# Side-chain replacements in a minibinder against an Mth938-like protein

The target was an Mth938-like domain-containing protein from Hyphomicrobiales.

Target sequence: MPTDAHEPKCPGFLPGAHAIDGYGSGGFRFGGMSHRGSILALPSGVYAWSALEPADITAASLGQLFAEERGLIEHVLIGVGVAMGSLDAELKRRLNAAGIRAEPMQTGAAARTYNILLGEKRRVAAALLAVP

Starting binder sequence: SKEEEMEKVAEAIIKAAERILELVKKGKIKVSKKALELARMLAFLAENMKSPKEFGYKDNKKQMKKLAKKLEKIANSKPLKEFVKLVKELLKLQ

The predicted pose of the binder on its target:
Amino acid sequence: MPTDAHEPKCPGFLPGAHAIDGYGSGGFRFGGMSHRGSILALPSGVYAWSALEPADITAASLGQLFAEERGLIEHVLIGVGVAMGSLDAELKRRLNAAGIRAEPMQTGAAARTYNILLGEKRRVAAALLAVP
Amino acid sequence: SKEEEMEKVAEAIIKAAERILELVKKGKIKVSKKALELARMLAFLAENMKSPKEFGYKDNKKQMKKLAKKLEKIANSKPLKEFVKLVKELLKLQ
Repeated sequence: MPTDAHEPKCPGFLPGAHAIDGYGSGGFRFGGMSHRGSILALPSGVYAWSALEPADITAASLGQLFAEERGLIEHVLIGVGVAMGSLDAELKRRLNAAGIRAEPMQTGAAARTYNILLGEKRRVAAALLAVP
Repeated sequence: SKEEEMEKVAEAIIKAAERILELVKKGKIKVSKKALELARMLAFLAENMKSPKEFGYKDNKKQMKKLAKKLEKIANSKPLKEFVKLVKELLKLQ
């Protein structure tokens, strides 16, 4: 039984910003590794993301994004899977308050757009739901 | 079974990384920035190495071997040395 007062967040990540080299089959490839599941590609690193479907795209599940240093993210590309849906209103308010513009789109489009903007050295992050 | 043992060792690697992060955060051990990054990268790989059938396993195993060697050279604390032992154990199980 754990004895600490609070459990740390998932310890694993790949430090630094990385382009998304591939996606599909429920996973992503980046930085010479593969991850099955959704990801957050942030200025501090690429992290596993617990979100499985659009309803999981919430301020709570994006906690690591909100932990980034203020000003490092101007836009977050949100890959909502294979179909379009609206973002939670509370999440939009939290992102706007942090100075972050949310850009929802299909996951593949989000990954490709993220790569382009990252290559242009824009202040961007990506939150990408895994797709088949 | 071998897969059950792999899962147990991979979980142990992840938990050991969590413990190292907590100890560093509380100032109870000193770990270089590079060593901490390597440990976190290895834990991320371990999350994707609980079975040889996992997505991208061959790429992840190759990366884990490379990073484990790097961490071993600079692991100066007991928790980091124990962490490296767990990583080596997982690599032997396949």

All structures and outcomes described here were predicted by computation, and none was measured.

## Round 1. N48V

The starting design was the first incumbent, the best design so far against which a variant was judged. N48V replaced an asparagine in binder helix 2 that lay against target H35 and hydrogen-bonded to both that residue and the backbone of target R36.

The variant ranked far lower, and no reliable complex was predicted. Valine has no side-chain donor or acceptor, so the loss of these hydrogen bonds was the likely cause.

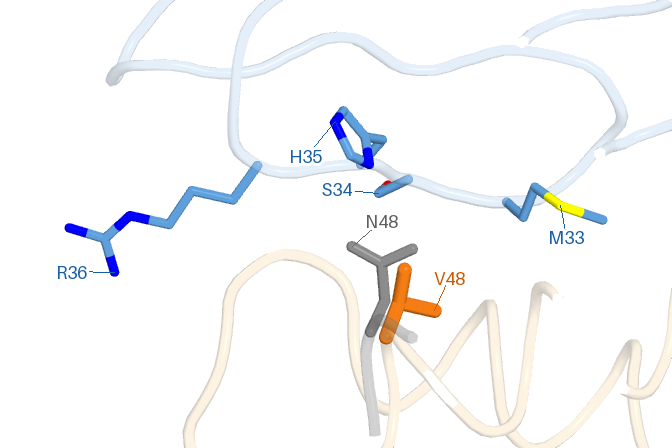
N48V is shown with the old side chain in gray, the new one in orange, and target M33, S34, H35 and R36 in blue. Here and below, any dashes link polar atoms that lie close in one sampled model; the text counts only contacts that most of the models share.

## Round 2. E37A+A43G

Both replacements shortened side chains in binder helix 2, where E37 rested on target P15 and A43 grazed target P11 and G12.

This pair ranked lower than the incumbent. Binder A37 scarcely reached target P15, and G43 made no consistent contact. Reduced coverage of the target loop or a helix loosened by glycine could have been responsible.

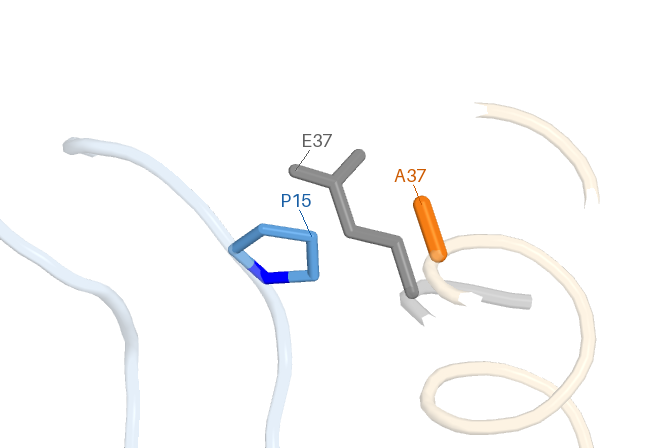
E37A is shown beside target P15.

## Round 3. F55L

F55L exchanged an aromatic ring in a binder loop for a smaller aliphatic group. The phenylalanine had spread across target S25, G27, S34, H35 and R36.

The design ranked lower and was set aside. Leucine retained only target G27 and S34, and binder M41 lost its contact with target L14. The thinner packing probably carried a cost in this sequence background.

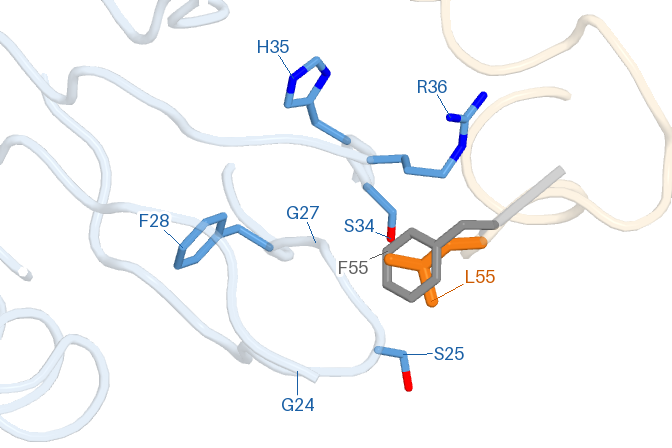
F55L is shown among target residues including S25, G27, S34, H35 and R36.

## Round 4. M41Q

In binder helix 2, M41 lay against target L14 and P15. M41Q substituted a polar side chain of similar length.

The variant ranked higher and became the incumbent. Glutamine touched the same target residues, so the contacts alone did not explain the gain. Its methylene groups may have preserved the packing while its amide suited a partly exposed site.

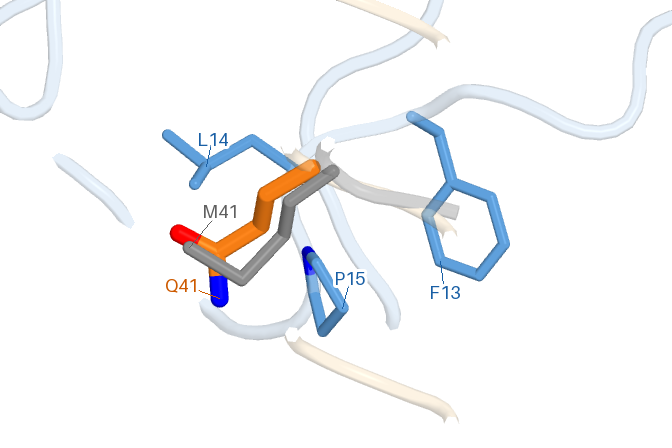
M41Q is shown next to target F13, L14 and P15.

## Round 5. Q41R+N48Y

Q41R+N48Y enlarged two side chains of binder helix 2. Q41 had covered target L14 and P15, while N48 had hydrogen-bonded to target H35 and the R36 backbone.

The result ranked far lower, with no dependable placement on the target. A bulky tyrosine was unlikely to reproduce the hydrogen-bond geometry of asparagine, a reading consistent with round 1, although the new arginine may also have contributed.

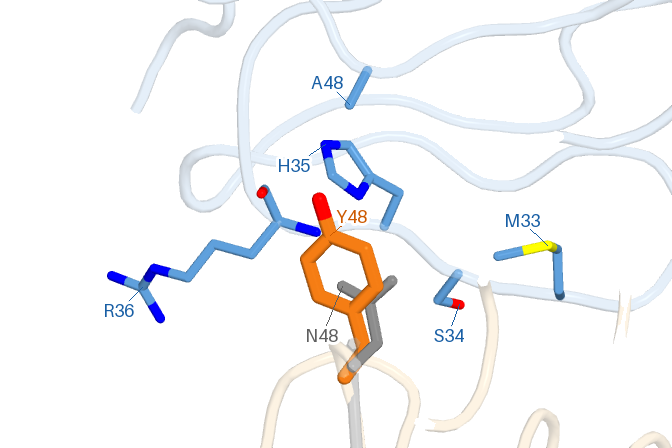
N48Y is overlaid on the earlier design's pose, with target M33, S34, H35, R36 and A48.

## Round 6. E47K+N60D

E47K reversed a charge in binder helix 2, at a position that brushed target C10. N60D introduced a charge in helix 3, where the asparagine touched target S34 and hydrogen-bonded to its backbone.

Together they ranked far lower, and the binding mode became uncertain. Aspartate lacks the amide donor of asparagine and may have broken the backbone bond, but its effect could not be separated from that of the charge reversal.

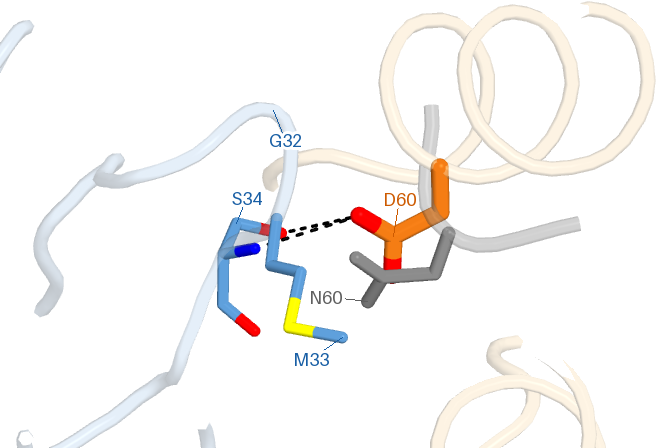
N60D is shown near target G32, M33 and S34.

## Round 7. F44M+D59S

F44M altered the binder helix 2 residue that nestled among target G12, F13, L14, F30, M33, H35, Y47 and A48. D59S removed a helix 3 carboxylate that formed a salt bridge with target R29.

The variant ranked far lower and yielded no credible complex. Flexible methionine probably filled the largely hydrophobic pocket less well than a flat ring, though the missing salt bridge was another possible cause.

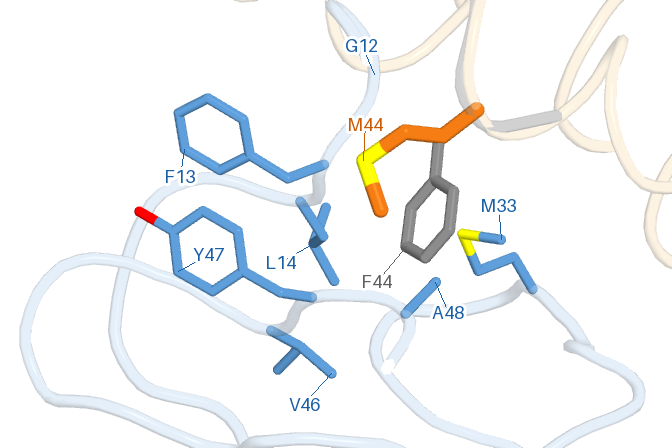
F44M is superimposed on the earlier design's pose, with target G12, F13, L14, M33, V46, Y47 and A48.

## Round 8. E11D+F55L

E11D shortened a residue in binder helix 1 that had no stable target contact. It was combined with F55L, in the loop where phenylalanine still spanned target S25, G27, S34, H35 and R36.

This combination ranked higher, and both replacements joined M41Q in the incumbent. Binder D11 made no stable contact either, and L55 touched only target G27 and R36, so the contacts offered no clear explanation. Because F55L alone had ranked lower in round 3, the difference presumably involved E11D, the Q41 background, or both.

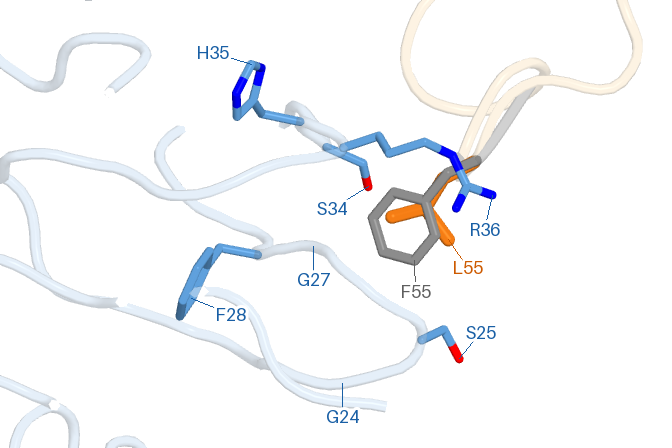
F55L is shown with target G24, S25, G27, F28, S34, H35 and R36.

## Round 9. E47S

E47S placed a small, neutral side chain in binder helix 2, where the glutamate now made only glancing contact with target G12.

The design ranked far lower and could not be positioned reliably. So slight a contact did not account for so large a drop. Both variants at this position removed a negative charge, which may have supported the binder's fold or its electrostatic fit to the target.

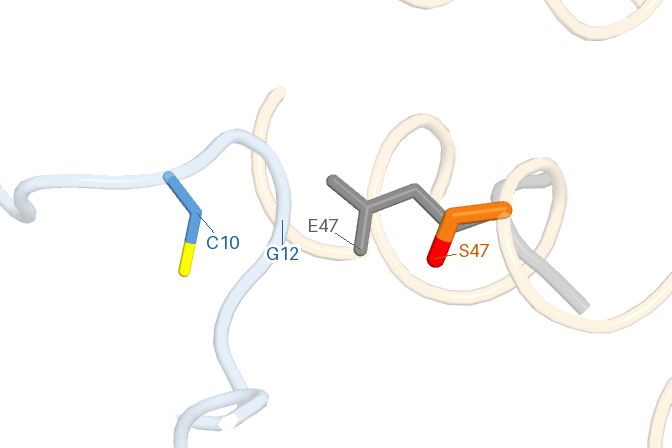
E47S is shown beside target C10 and G12.

## Round 10. L21M+R40S

L21M changed a binder helix 1 residue that leaned on target P11. R40S truncated a helix 2 arginine that hydrogen-bonded to the backbone of target P11 and lay against target F13, with which it also shared a main-chain hydrogen bond.

The pair ranked far lower, leaving no trustworthy model of the complex. Serine could hardly match the reach of arginine along this loop, making R40S the likelier cause, but neither replacement was tested alone.

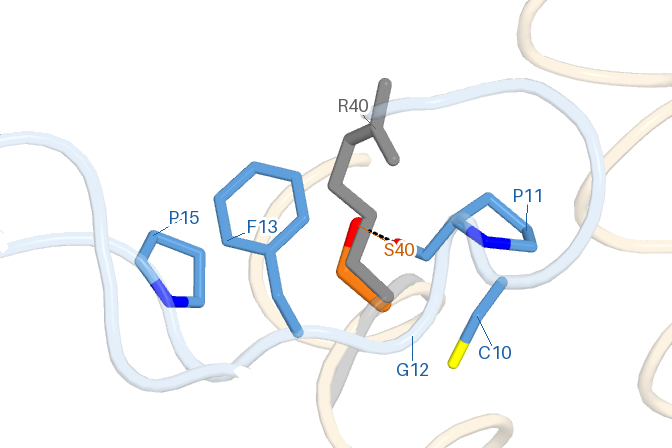
R40S is shown along target C10, P11, G12, F13 and P15.

## Round 11. E18V

Binder E18, in helix 1, rested against target P11. E18V made this side chain shorter, branched and nonpolar.

The variant ranked far lower than the incumbent. Valine still met target P11, but the main-chain hydrogen bond between binder R40 and target F13 disappeared. Losing the charge or adding a branch near the helix backbone may have shifted how the target loop sat against the binder.

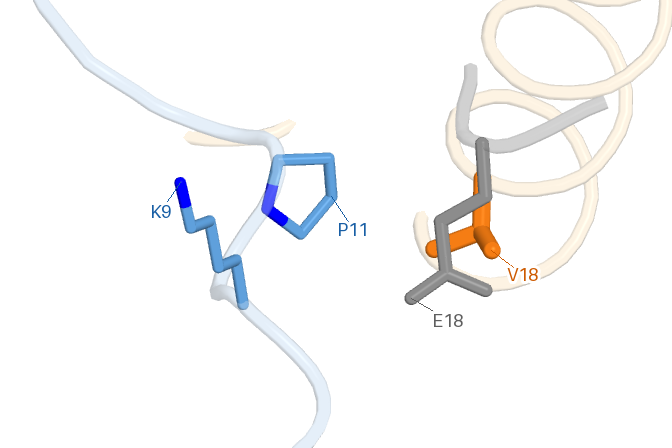
E18V is shown near target K9 and P11.

## Round 12. L45M

L45M exchanged one hydrophobic residue for another in binder helix 2, at a position in contact with target M33.

It ranked far lower, and prediction did not settle on a bound arrangement. Hydrophobicity alone was apparently insufficient: the compact, branched shape of leucine may have fitted where a longer, more flexible chain did not.

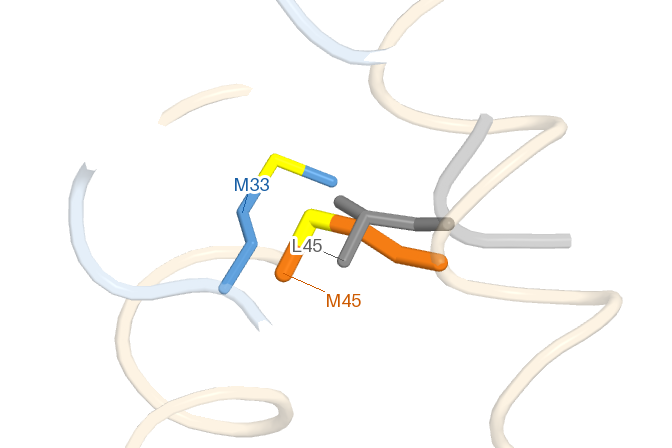
L45M is shown next to target M33.

## Round 13. I14G+N60Y

I14G removed a binder helix 1 side chain that lightly touched target P11. N60Y put an aromatic ring in helix 3, where asparagine hydrogen-bonded to the backbone of target S34.

This design ranked far lower and had no well-defined binding mode. Glycine could have destabilized the helix, and tyrosine could have disrupted the backbone bond. As in round 6, the role of binder N60 was not isolated.

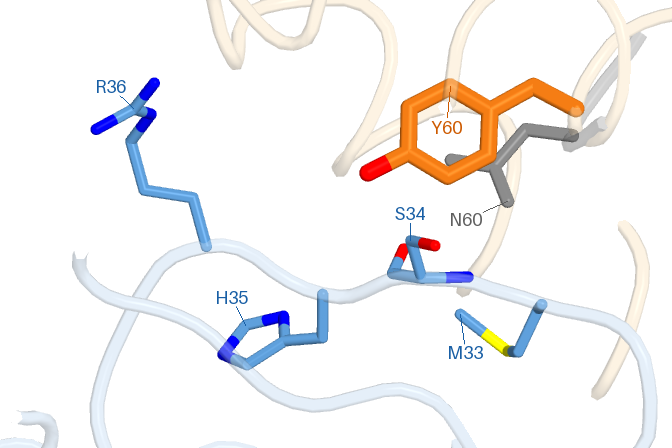
N60Y is laid over the earlier design's pose, with target M33, S34, H35 and R36.

## Round 14. F44Q

F44Q introduced a polar amide in place of the binder helix 2 ring surrounded by target G12, F13, L14, F30, M33, H35, Y47 and A48.

The replacement ranked far lower, and no convincing complex emerged. Glutamine would be costly to bury here and would offer less nonpolar surface. Taken with round 7, this suggested that the pocket favored a large, rigid, hydrophobic group.

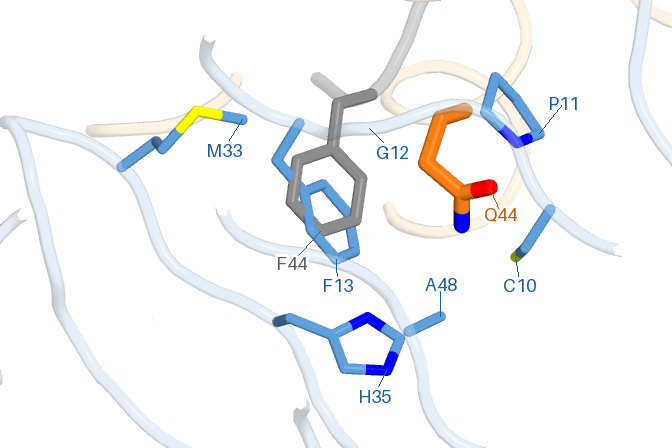
F44Q is shown among target C10, P11, G12, F13, M33, H35 and A48.

## Round 15. A17L+D59Q

A17L enlarged a binder helix 1 residue that only just reached target P11. D59Q lengthened and neutralized a helix 3 side chain that by now merely skimmed target R29 and G32.

The variant ranked higher and took over as incumbent. Binder L17 settled against target P11, while L21 drew back from it. Binder Q59 lay along target R29, G32 and M33 and hydrogen-bonded to target S34. Both longer side chains plausibly closed gaps at the interface, although neither could be credited separately.

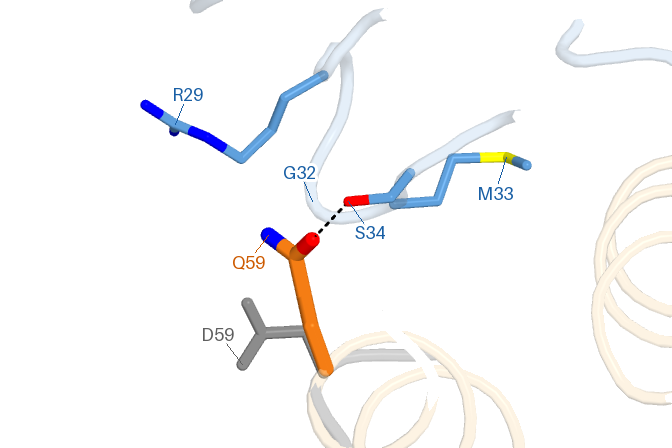
D59Q is shown with target R29, G32, M33 and S34.

## Round 16. I14E+L21I

Both replacements fell in binder helix 1, where I14 sat against target P11 and L21 made marginal contact with it.

The variant ranked about level with the incumbent, which was retained. Binder E14 still met target P11, I21 reached target E7, and binder R40 gained a salt bridge to that glutamate. The methylene groups of E14 probably stood in for isoleucine, and the added contacts brought no evident net benefit.

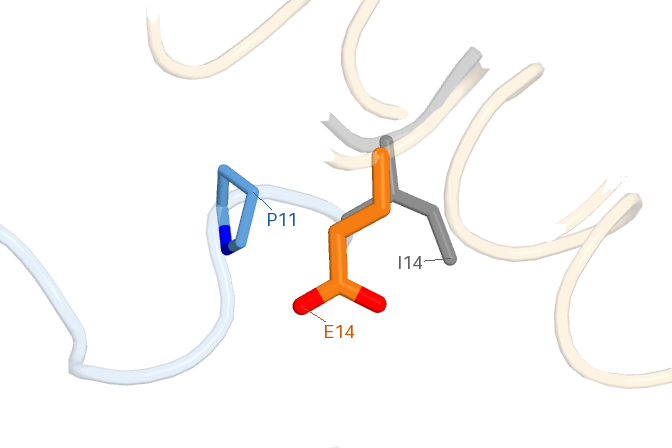
I14E is shown beside target P11.

## Round 17. L21E+A43V

L21E placed a charge in binder helix 1, where leucine grazed target P11. A43V added bulk in helix 2, where alanine lightly touched target G12.

The combination ranked far lower. Binder E21 had no persistent target contact, V43 pressed against target G12, and binder R40 lost its hydrogen bond to the target P11 backbone. Valine may have displaced the loop, or glutamate may have disturbed packing between the binder's helices.

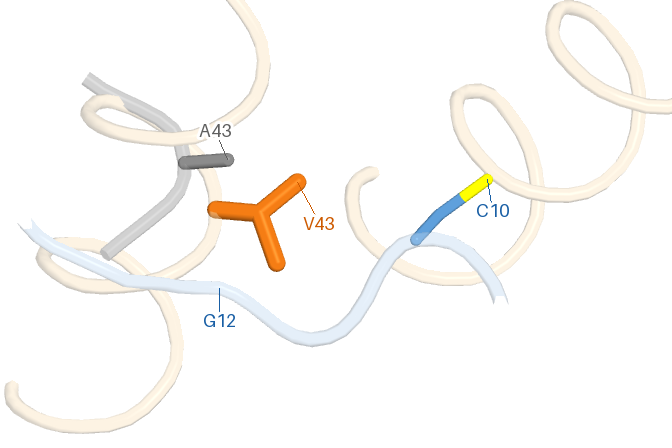
A43V is shown near target C10 and G12.

## The final design and the preferences of the target

The best design overall arose in round 15 and carried E11D+A17L+M41Q+F55L+D59Q. It ranked far higher than the starting design, and its interface was predicted with confidence.

Final binder sequence: SKEEEMEKVADAIIKALERILELVKKGKIKVSKKALELARQLAFLAENMKSPKELGYKQNKKQMKKLAKKLEKIANSKPLKEFVKLVKELLKLQ

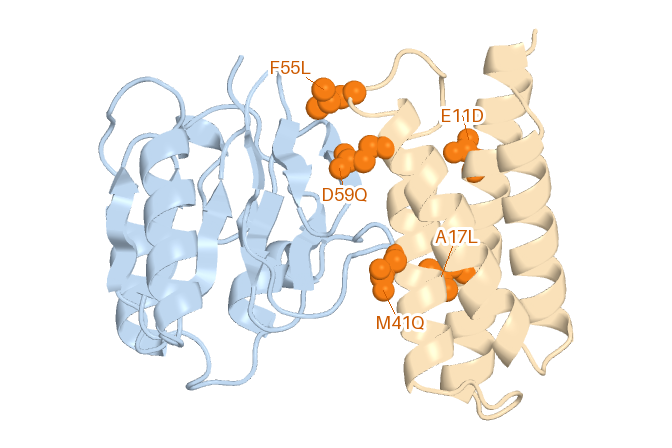
The whole final complex is shown with the target in pale blue, the binder in pale orange, and side chains that differ from the start as orange spheres.

The predictions favored an interface centered on binder helix 2: an aromatic F44 in the hydrophobic pocket, a branched L45 against target M33, and the small amide of N48 bonded to target H35 and the R36 backbone. Along the target loop from P11 to P15, they favored the long polar side chains of binder R40 and Q41, with I14, L17 and E18 gathered around target P11. In binder helix 3, the neutral amides Q59 and N60 supplied hydrogen bonds to target S34. Support for binder positions 17, 40, 59 and 60 came only from paired replacements, position 14 also accepted glutamate alongside L21I, and leucine at 55 ranked higher only in company.

The binder changes to avoid were a polar side chain at 44, methionine at 45, loss of the amide at 48, and removal of glutamate at 18 or 47, despite the modest contacts of both. Less certainly, the predictions also disfavored glycine within the helices and any departure from a small alanine at 43.